# Design review: an antibody Fv against a Vibrionaceae outer membrane protein

Target, an outer membrane protein beta-barrel domain-containing protein from Vibrionaceae: MERNILLRSVLSGAILAASATASAEGGTTHQWSAGMAFDQDLSAVVELDDKYRLTLGNDGAAFDYVFARGKFDADVPFTWYVGAGAWSEWDHDEFGARVPLGVNWNFHKNWDMYGQVHPELDLHGGAELQIGGALGVKYTF

Starting Fv, with heavy (HC) and light (LC) chains each numbered sequentially: VH: EVQLVESGGGLVQPGGSLRLSCAASGFSFTRRNMNWVRQAPGKGLEWVSWINDSGLITYYADSVKGRFTISRDNAKNSLSLQMNSLRDEDTAVYYCAREVIRDLAPALAVWGQGTTVTVSS VL: DIQMTQSPSSVSASVGDRVTITCRASQGISKILAWYQQKPGKAPKFLIYAASSLQSGVPSRFSGSGSGTDFTLTISSLQPEDFATYYCLQTYSFPYTFGGGTKVEIK

Predicted structure:
């Protein structure tokens, strides 16, 4: 499968989703975010309602479901989050599951940065444990 | 096909420096912790150094701390070992090795062919 | 640091013999131990992980056992290609440490 065709298809889908969100903001509660990250190498990110994150990068793709968020005890501008997700690489036929453990920073109106570590299982040839990380920035419409 | 290929070995005088490289192919290098292991002539295996997948965390054997630096370039799928202040006892075959963690136990699953470093007056 | 004491340092055996090699850790390492085979002039070959789990492609005559401090590699019926040096490796904590090796030789 050619990486350029897949990437173009996903970017087109992200543009359509962003356009639909912009058109519907007058009548819906859905909240879309888009951005960039270092996760699957250099990546594009689309996120819905701070819950569903799709990451598409040079090395592969990941989809995460964020099921918990909270504040730290101190009065700081950070929140933590925990999720569950899947990942796949374009090359090498590697794929698996991951558990995002991250911190989000709302540093400006509608702008967030996030940093995370994620234990991963690599299921290609048997269950292998790995630990990855990501840094990203996103804008919320 | 998974491969690790070491290079950069050679003859060097005591006190000199040498940089070893390990080229990785056939697997996702950026997802793997990597190791250097050496073997002096006629001797057993000695673990030298470890680096995590991002390159942010490193560990060294006491015998090489302060003299050797492990590094990686994930864009080039390359592992390196910078060896400074070389001594006669650093003479060995140097292997790079890929770590896997299975059943919560790390192991050195894939090895290169090795590159020979000779430190001689 | 965890010291790995491997014994015997060498063993002479005939084809078909059962060979037993032991490693003892200076402190408990759970099952976080691997076994390797090395022939002269070659890189080590990965045999066993997590003390007892056989790596893919390794013949079933190889088996590992143990937990805590005492570990055993057994070759149930020695074959001509098994004459080599065997090493254990603990990866429970840094620094990773190998045993001293056991050379299996023709009697």

All structures and binding outcomes below were predicted by computer, not measured.

## CDR-H1 and CDR-H2 near target Asp59 and Gly132

Step 1 changed HC Thr30 to Lys in CDR-H1, where the threonine only grazed target loop residue Asp59. In this binder, the mutation was predicted to boost binding, and it was carried forward. Lysine lay against target Asp59 and formed salt bridges with it and Glu89. Its long, positively charged side chain probably reached acidic groups that threonine could not.

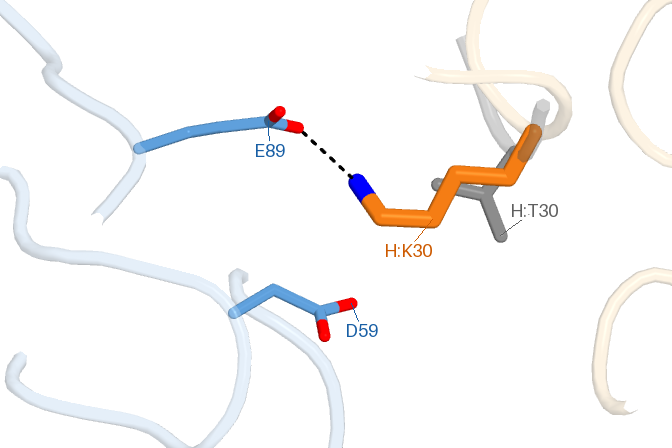
HC Thr30 to Lys, with the old side chain in gray, the new one in orange, and target Asp59 and Glu89 in blue. The close-ups each come from a single predicted structure, whose polar contacts are dashed; the discussion ignores those that don't recur across predictions.

Step 2 changed HC Ser54 to Phe, at a CDR-H2 position with no consistent target contact. The mutation appeared to leave predicted affinity higher, and it joined the running best. The ring settled over target Gly132 and Gly133, although HC Lys30 lost its salt bridge to target Glu89. Glycines leave a strand's backbone exposed, which likely offered a flat surface for the ring.

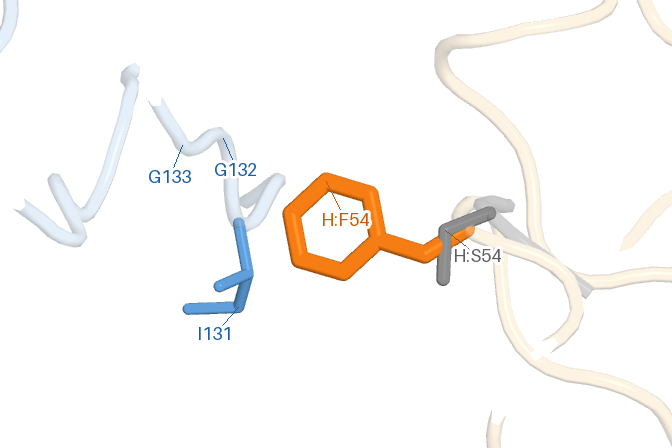
HC Ser54 to Phe, with target Ile131, Gly132 and Gly133.

Step 3 changed HC Phe54 to Leu, replacing the ring over those glycines. Edited this way, the binder was expected to bind less strongly, so phenylalanine stayed. Leucine only skimmed target Ile131, Gly132 and Gly133, and a hydrogen bond gained between HC Arg31 and target Gln40 did not compensate. A branched hydrophobic group apparently covered this patch less well than a broad, planar one.

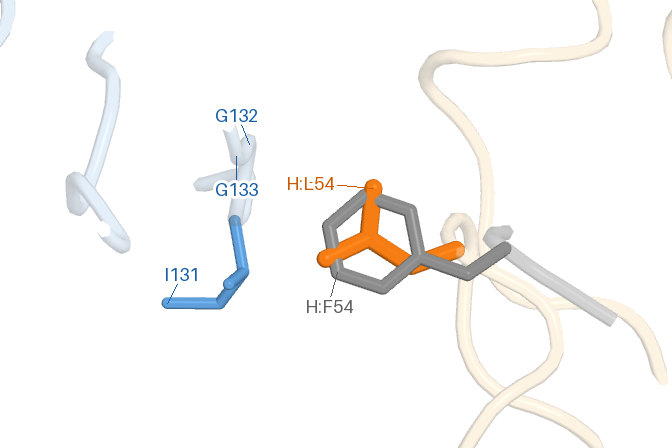
HC Phe54 to Leu, with target Ile131, Gly132 and Gly133.

## The CDR-H1 arginines

Step 4 changed HC Arg31 to His. The arginine rested against target Trp87, Glu89 and Gln130 and formed salt bridges with Glu89 and Glu120. On evaluation, this binder was predicted to bind far more weakly than the running best. No reliable pose emerged, so the contacts offered no explanation, though histidine is shorter than arginine and usually neutral.

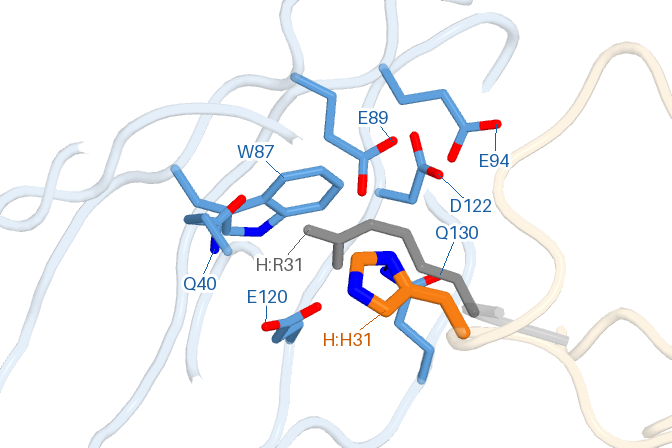
HC Arg31 to His, with target residues including Trp87, Glu89, Glu120 and Gln130.

Step 5 changed HC Arg32 to Asn, where the arginine formed salt bridges with target Glu94, Asp122 and Glu128. For this variant, computed affinity declined. Asparagine made only faint contact with target Gln130, and HC Ser28 lost its backbone hydrogen bond to target Glu94. The short amide probably could not reach the acidic cluster.

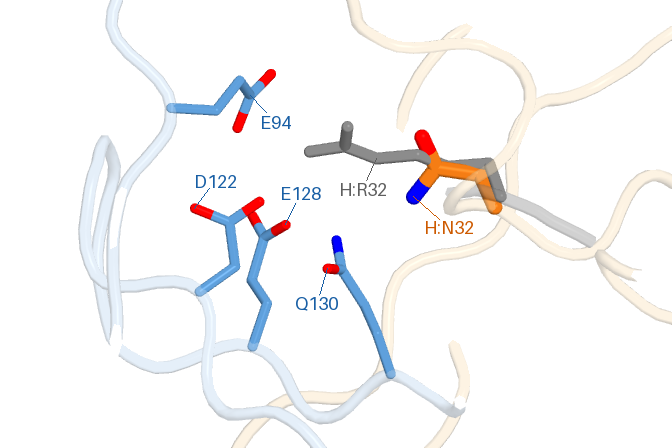
HC Arg32 to Asn, with target Glu94, Asp122, Glu128 and Gln130.

Step 6 changed HC Arg31 to Asn, at the site bounded by target Trp87, Glu89, Glu120 and Gln130. In this binder, the mutation sharply reduced predicted binding. Asparagine hydrogen-bonded to target Glu89 and lay against Gln130, but did not engage Trp87 or Glu120. HC Lys30 regained its salt bridge to target Glu89, while HC Arg32 lost its own to target Glu94. A neutral hydrogen bond seemed a poor substitute for arginine's charge and reach.

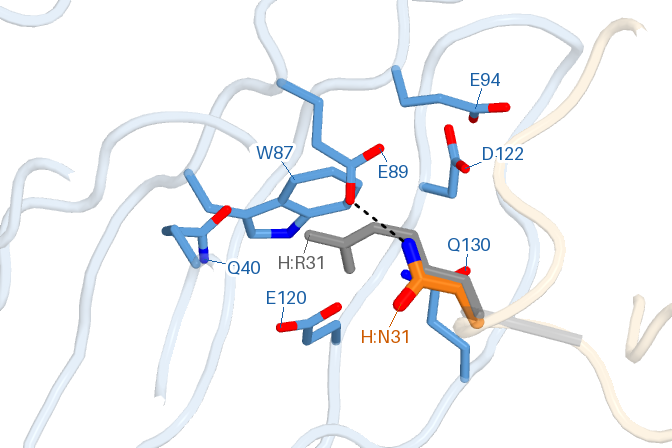
HC Arg31 to Asn, with target residues including Trp87, Glu89, Glu120 and Gln130.

## CDR-H2 at target Ile131

Step 7 changed HC Asp53 to Asn, where the aspartate just brushed target Ile131. The mutation seemed to leave modelled affinity higher, and it was kept alongside HC Lys30 and Phe54. Asparagine hydrogen-bonded to the backbone of target Ile131, and HC Phe54 now also leaned on that residue. The amide can donate a hydrogen bond, unlike a charged aspartate, and shedding negative charge near an acidic surface may also have helped.

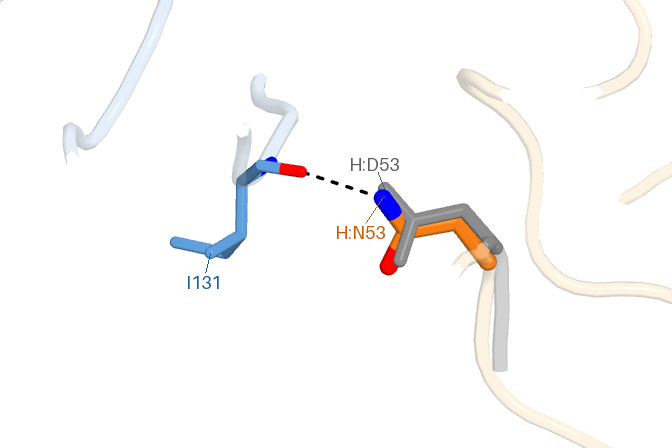
HC Asp53 to Asn, with target Ile131.

## CDR-H1 across the acidic surface

Step 8 changed HC Arg32 to Phe, replacing the partner of target Glu94, Asp122 and Glu128. With this mutation, the binder was expected to hold the target less strongly. The ring made only glancing contact with those acids and target Gln130. HC Arg102 gained packing against target Glu128, but HC Ser28 lost its backbone hydrogen bond to target Glu94. A nonpolar ring presumably had little to offer the carboxylates.

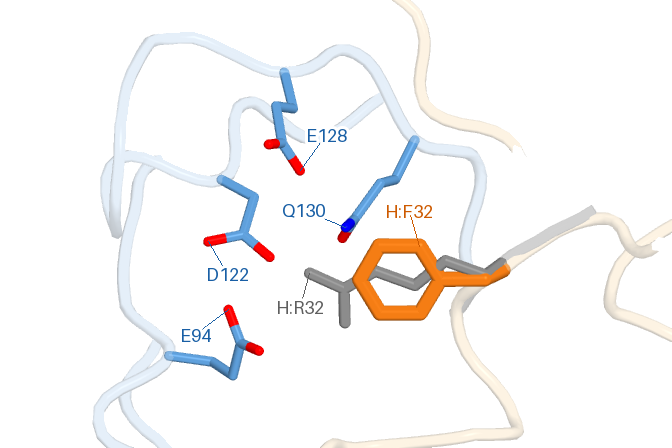
HC Arg32 to Phe, with target Glu94, Asp122, Glu128 and Gln130.

Step 9 changed HC Arg32 to His, facing the same acidic cluster. When evaluated, this binder was predicted to bind more weakly than the running best. Histidine scarcely reached target Glu128 and Gln130 and formed no salt bridge. Although polar, it was probably too short to engage the acids.

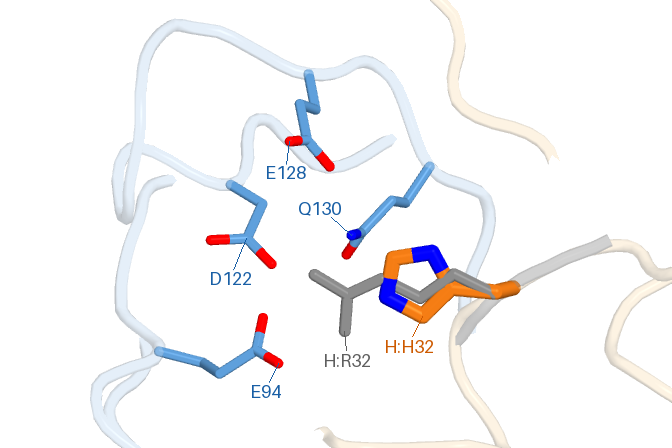
HC Arg32 to His, with target Glu94, Asp122, Glu128 and Gln130.

Step 10 changed HC Arg32 to Tyr, again opposite target Glu94, Asp122 and Glu128. For this variant, predicted affinity held roughly steady, and the running best kept arginine. Tyrosine lay against target Glu94 and hydrogen-bonded to it, while HC Arg102 gained packing against target Glu128. That packing had also appeared with phenylalanine, so the hydroxyl likely made the difference: a far-reaching hydrogen bond donor could apparently stand in for the charge here.

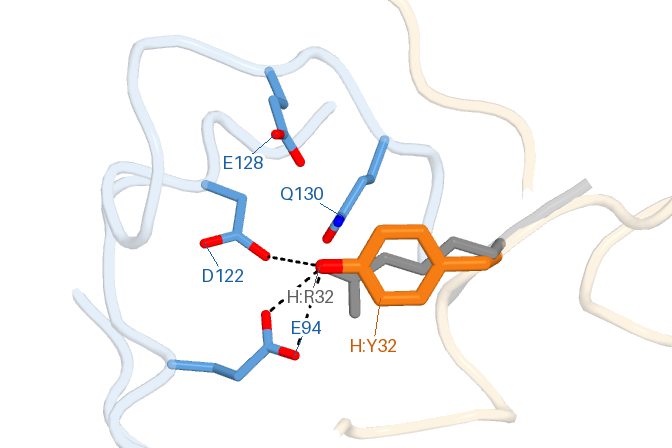
HC Arg32 to Tyr, with target Glu94, Asp122, Glu128 and Gln130.

Step 11 changed HC Lys30 to Gly, where the lysine rested on target Asp59 and paired with its charge. In this binder, the mutation lowered computed binding. Glycine made no lasting contact with the target. Together with the threonine comparison, this suggested that the position contributed by reaching target Asp59.

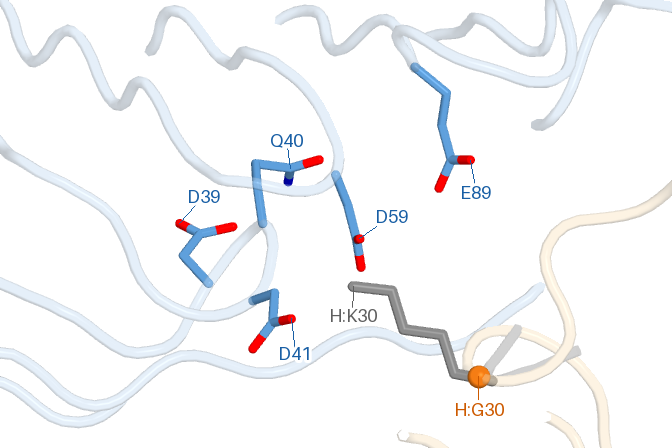
HC Lys30 to Gly, with target residues including Asp59 and Glu89.

Step 12 changed HC Arg31 to Tyr, among target Trp87, Glu89, Glu120 and Gln130. The mutation appeared to leave predicted affinity much lower. The variant could not be placed with confidence, so its contacts were unknown. With histidine and asparagine also faring badly, HC position 31 seemed to depend on arginine's charge and shape more strictly than position 32.

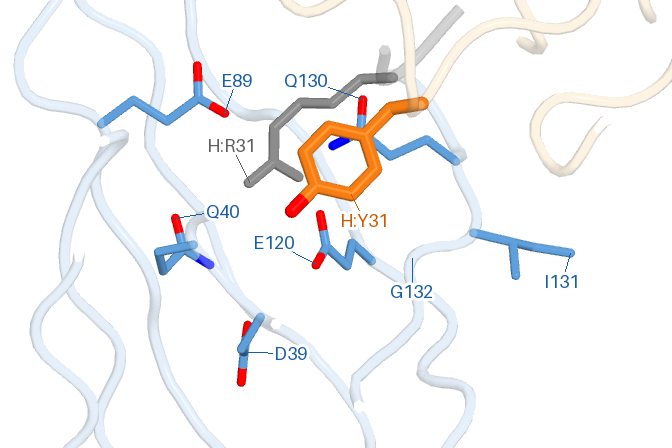
HC Arg31 to Tyr, with target residues including Glu89, Glu120 and Gln130.

Step 13 changed HC Ser28 to Gln. The serine hydrogen-bonded to target Glu89 and, through its backbone, to target Glu94. So modified, the binder was expected to bind far less strongly. Glutamine touched and hydrogen-bonded to target Asp59 and Glu89, but HC Arg31 no longer packed against target Glu89, and HC Arg32 lost its salt bridge to target Glu94. The larger side chain may have made its contacts at its neighbours' expense.

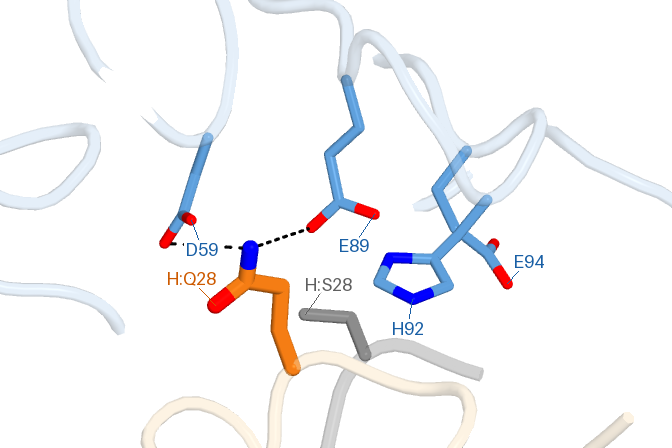
HC Ser28 to Gln, with target Asp59, Glu89, His92 and Glu94.

## CDR-H3 and CDR-H2 along the target strand from Glu128

Step 14 changed HC Val100 to Pro in CDR-H3, where the valine sat against target Glu128. Evaluation predicted much weaker binding than for the running best. No dependable pose was available to show why. Proline restricts the backbone and may have bent the loop away from the strand.

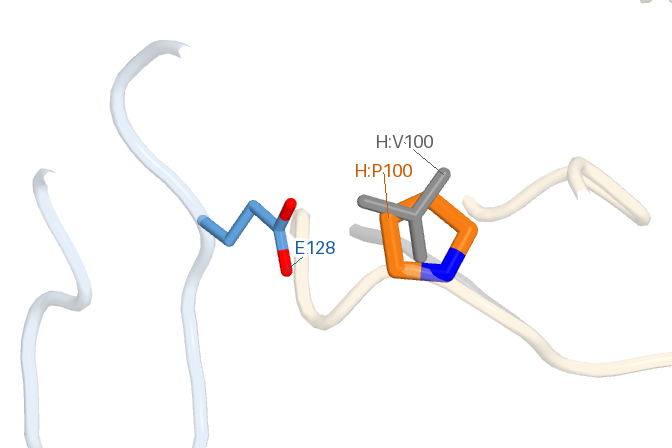
HC Val100 to Pro, laid onto the earlier design's pose, with target Glu128.

Step 15 changed HC Asn53 to Leu, replacing the amide bonded to the backbone of target Ile131. For this variant, modelled affinity fell steeply, and the bound arrangement was uncertain. Leucine is near asparagine in size but its side chain cannot hydrogen-bond, so it may have been ill suited to lie beside a polar backbone.

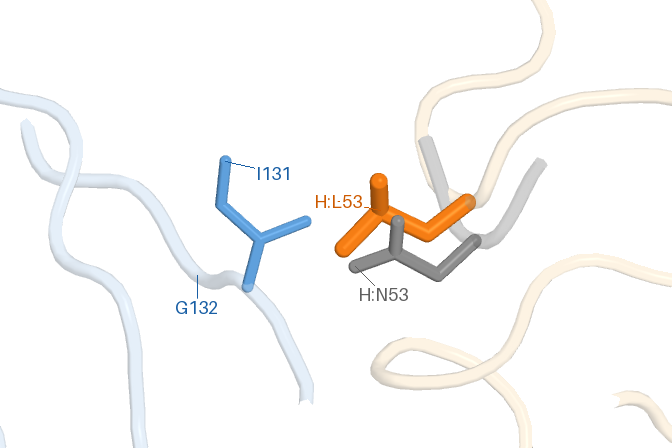
HC Asn53 to Leu, with target Ile131 and Gly132.

Step 16 changed HC Arg102 to Asn in CDR-H3, where the arginine formed a salt bridge with target Glu128. In this binder, the mutation was predicted to reduce binding. Asparagine only grazed target Ala127 and Glu128, making the lost charge pair the likely cause.

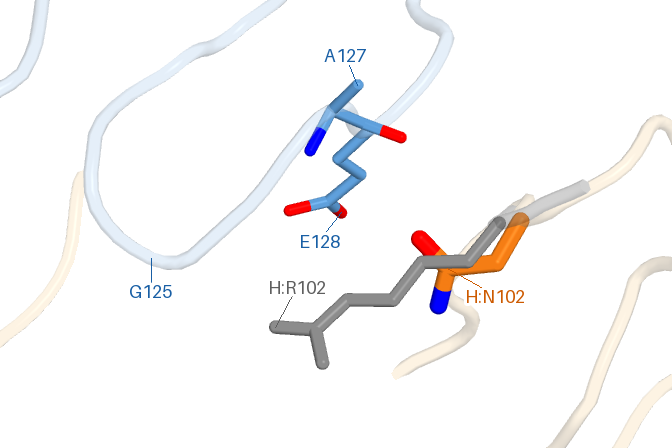
HC Arg102 to Asn, with target Gly125, Ala127 and Glu128.

Step 17 changed HC Ile101 to Pro. The isoleucine nestled against target Leu129, and their backbones shared a hydrogen bond. The mutation seemed to leave computed affinity far lower. Without a trustworthy pose the cause remained open, but proline lacks a backbone NH and could have disrupted the strand-like pairing.

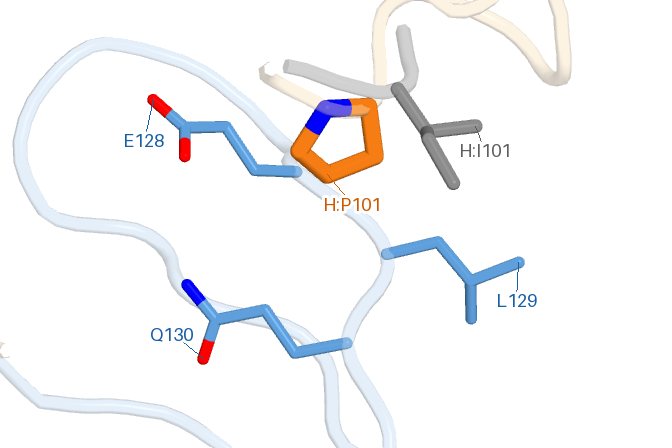
HC Ile101 to Pro, laid onto the earlier design's pose, with target Glu128, Leu129 and Gln130.

## The whole interface

The best design came from step 7 and combined HC Thr30 to Lys, Asp53 to Asn and Ser54 to Phe, with the LC unchanged. Its predicted binding was far better than the start's, and its interface was modelled with moderate confidence.

Final design: VH: EVQLVESGGGLVQPGGSLRLSCAASGFSFKRRNMNWVRQAPGKGLEWVSWINNFGLITYYADSVKGRFTISRDNAKNSLSLQMNSLRDEDTAVYYCAREVIRDLAPALAVWGQGTTVTVSS VL: DIQMTQSPSSVSASVGDRVTITCRASQGISKILAWYQQKPGKAPKFLIYAASSLQSGVPSRFSGSGSGTDFTLTISSLQPEDFATYYCLQTYSFPYTFGGGTKVEIK

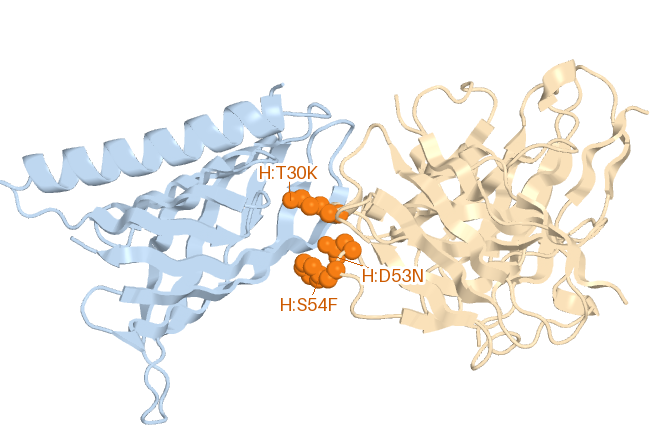
The final complex, with the target in pale blue, the binder in pale orange and side chains that differ from the start as orange spheres.

The predictions favored long, positively charged side chains facing the target's acids: HC Lys30 at target Asp59, HC Arg102 at target Glu128 and, above all, HC Arg31 at target Glu89 and Glu120, beside Trp87. HC position 32 called for a long hydrogen bond donor, either arginine spanning target Glu94, Asp122 and Glu128 or tyrosine engaging Glu94. At HC position 28, a small serine was preferred to glutamine.

Along the target strand from Glu128 to Gly133, the predictions favored backbone hydrogen bonds and close packing. HC Val100 lay against target Glu128, HC Ile101 paired with target Leu129, the amide of HC Asn53 bonded to target Ile131, and the flat ring of HC Phe54 covered the target's glycines. They disfavored proline at HC 100 or 101, leucine at HC 53 or 54, tyrosine at HC 31, phenylalanine at HC 32, and short, neutral replacements for the basic residues.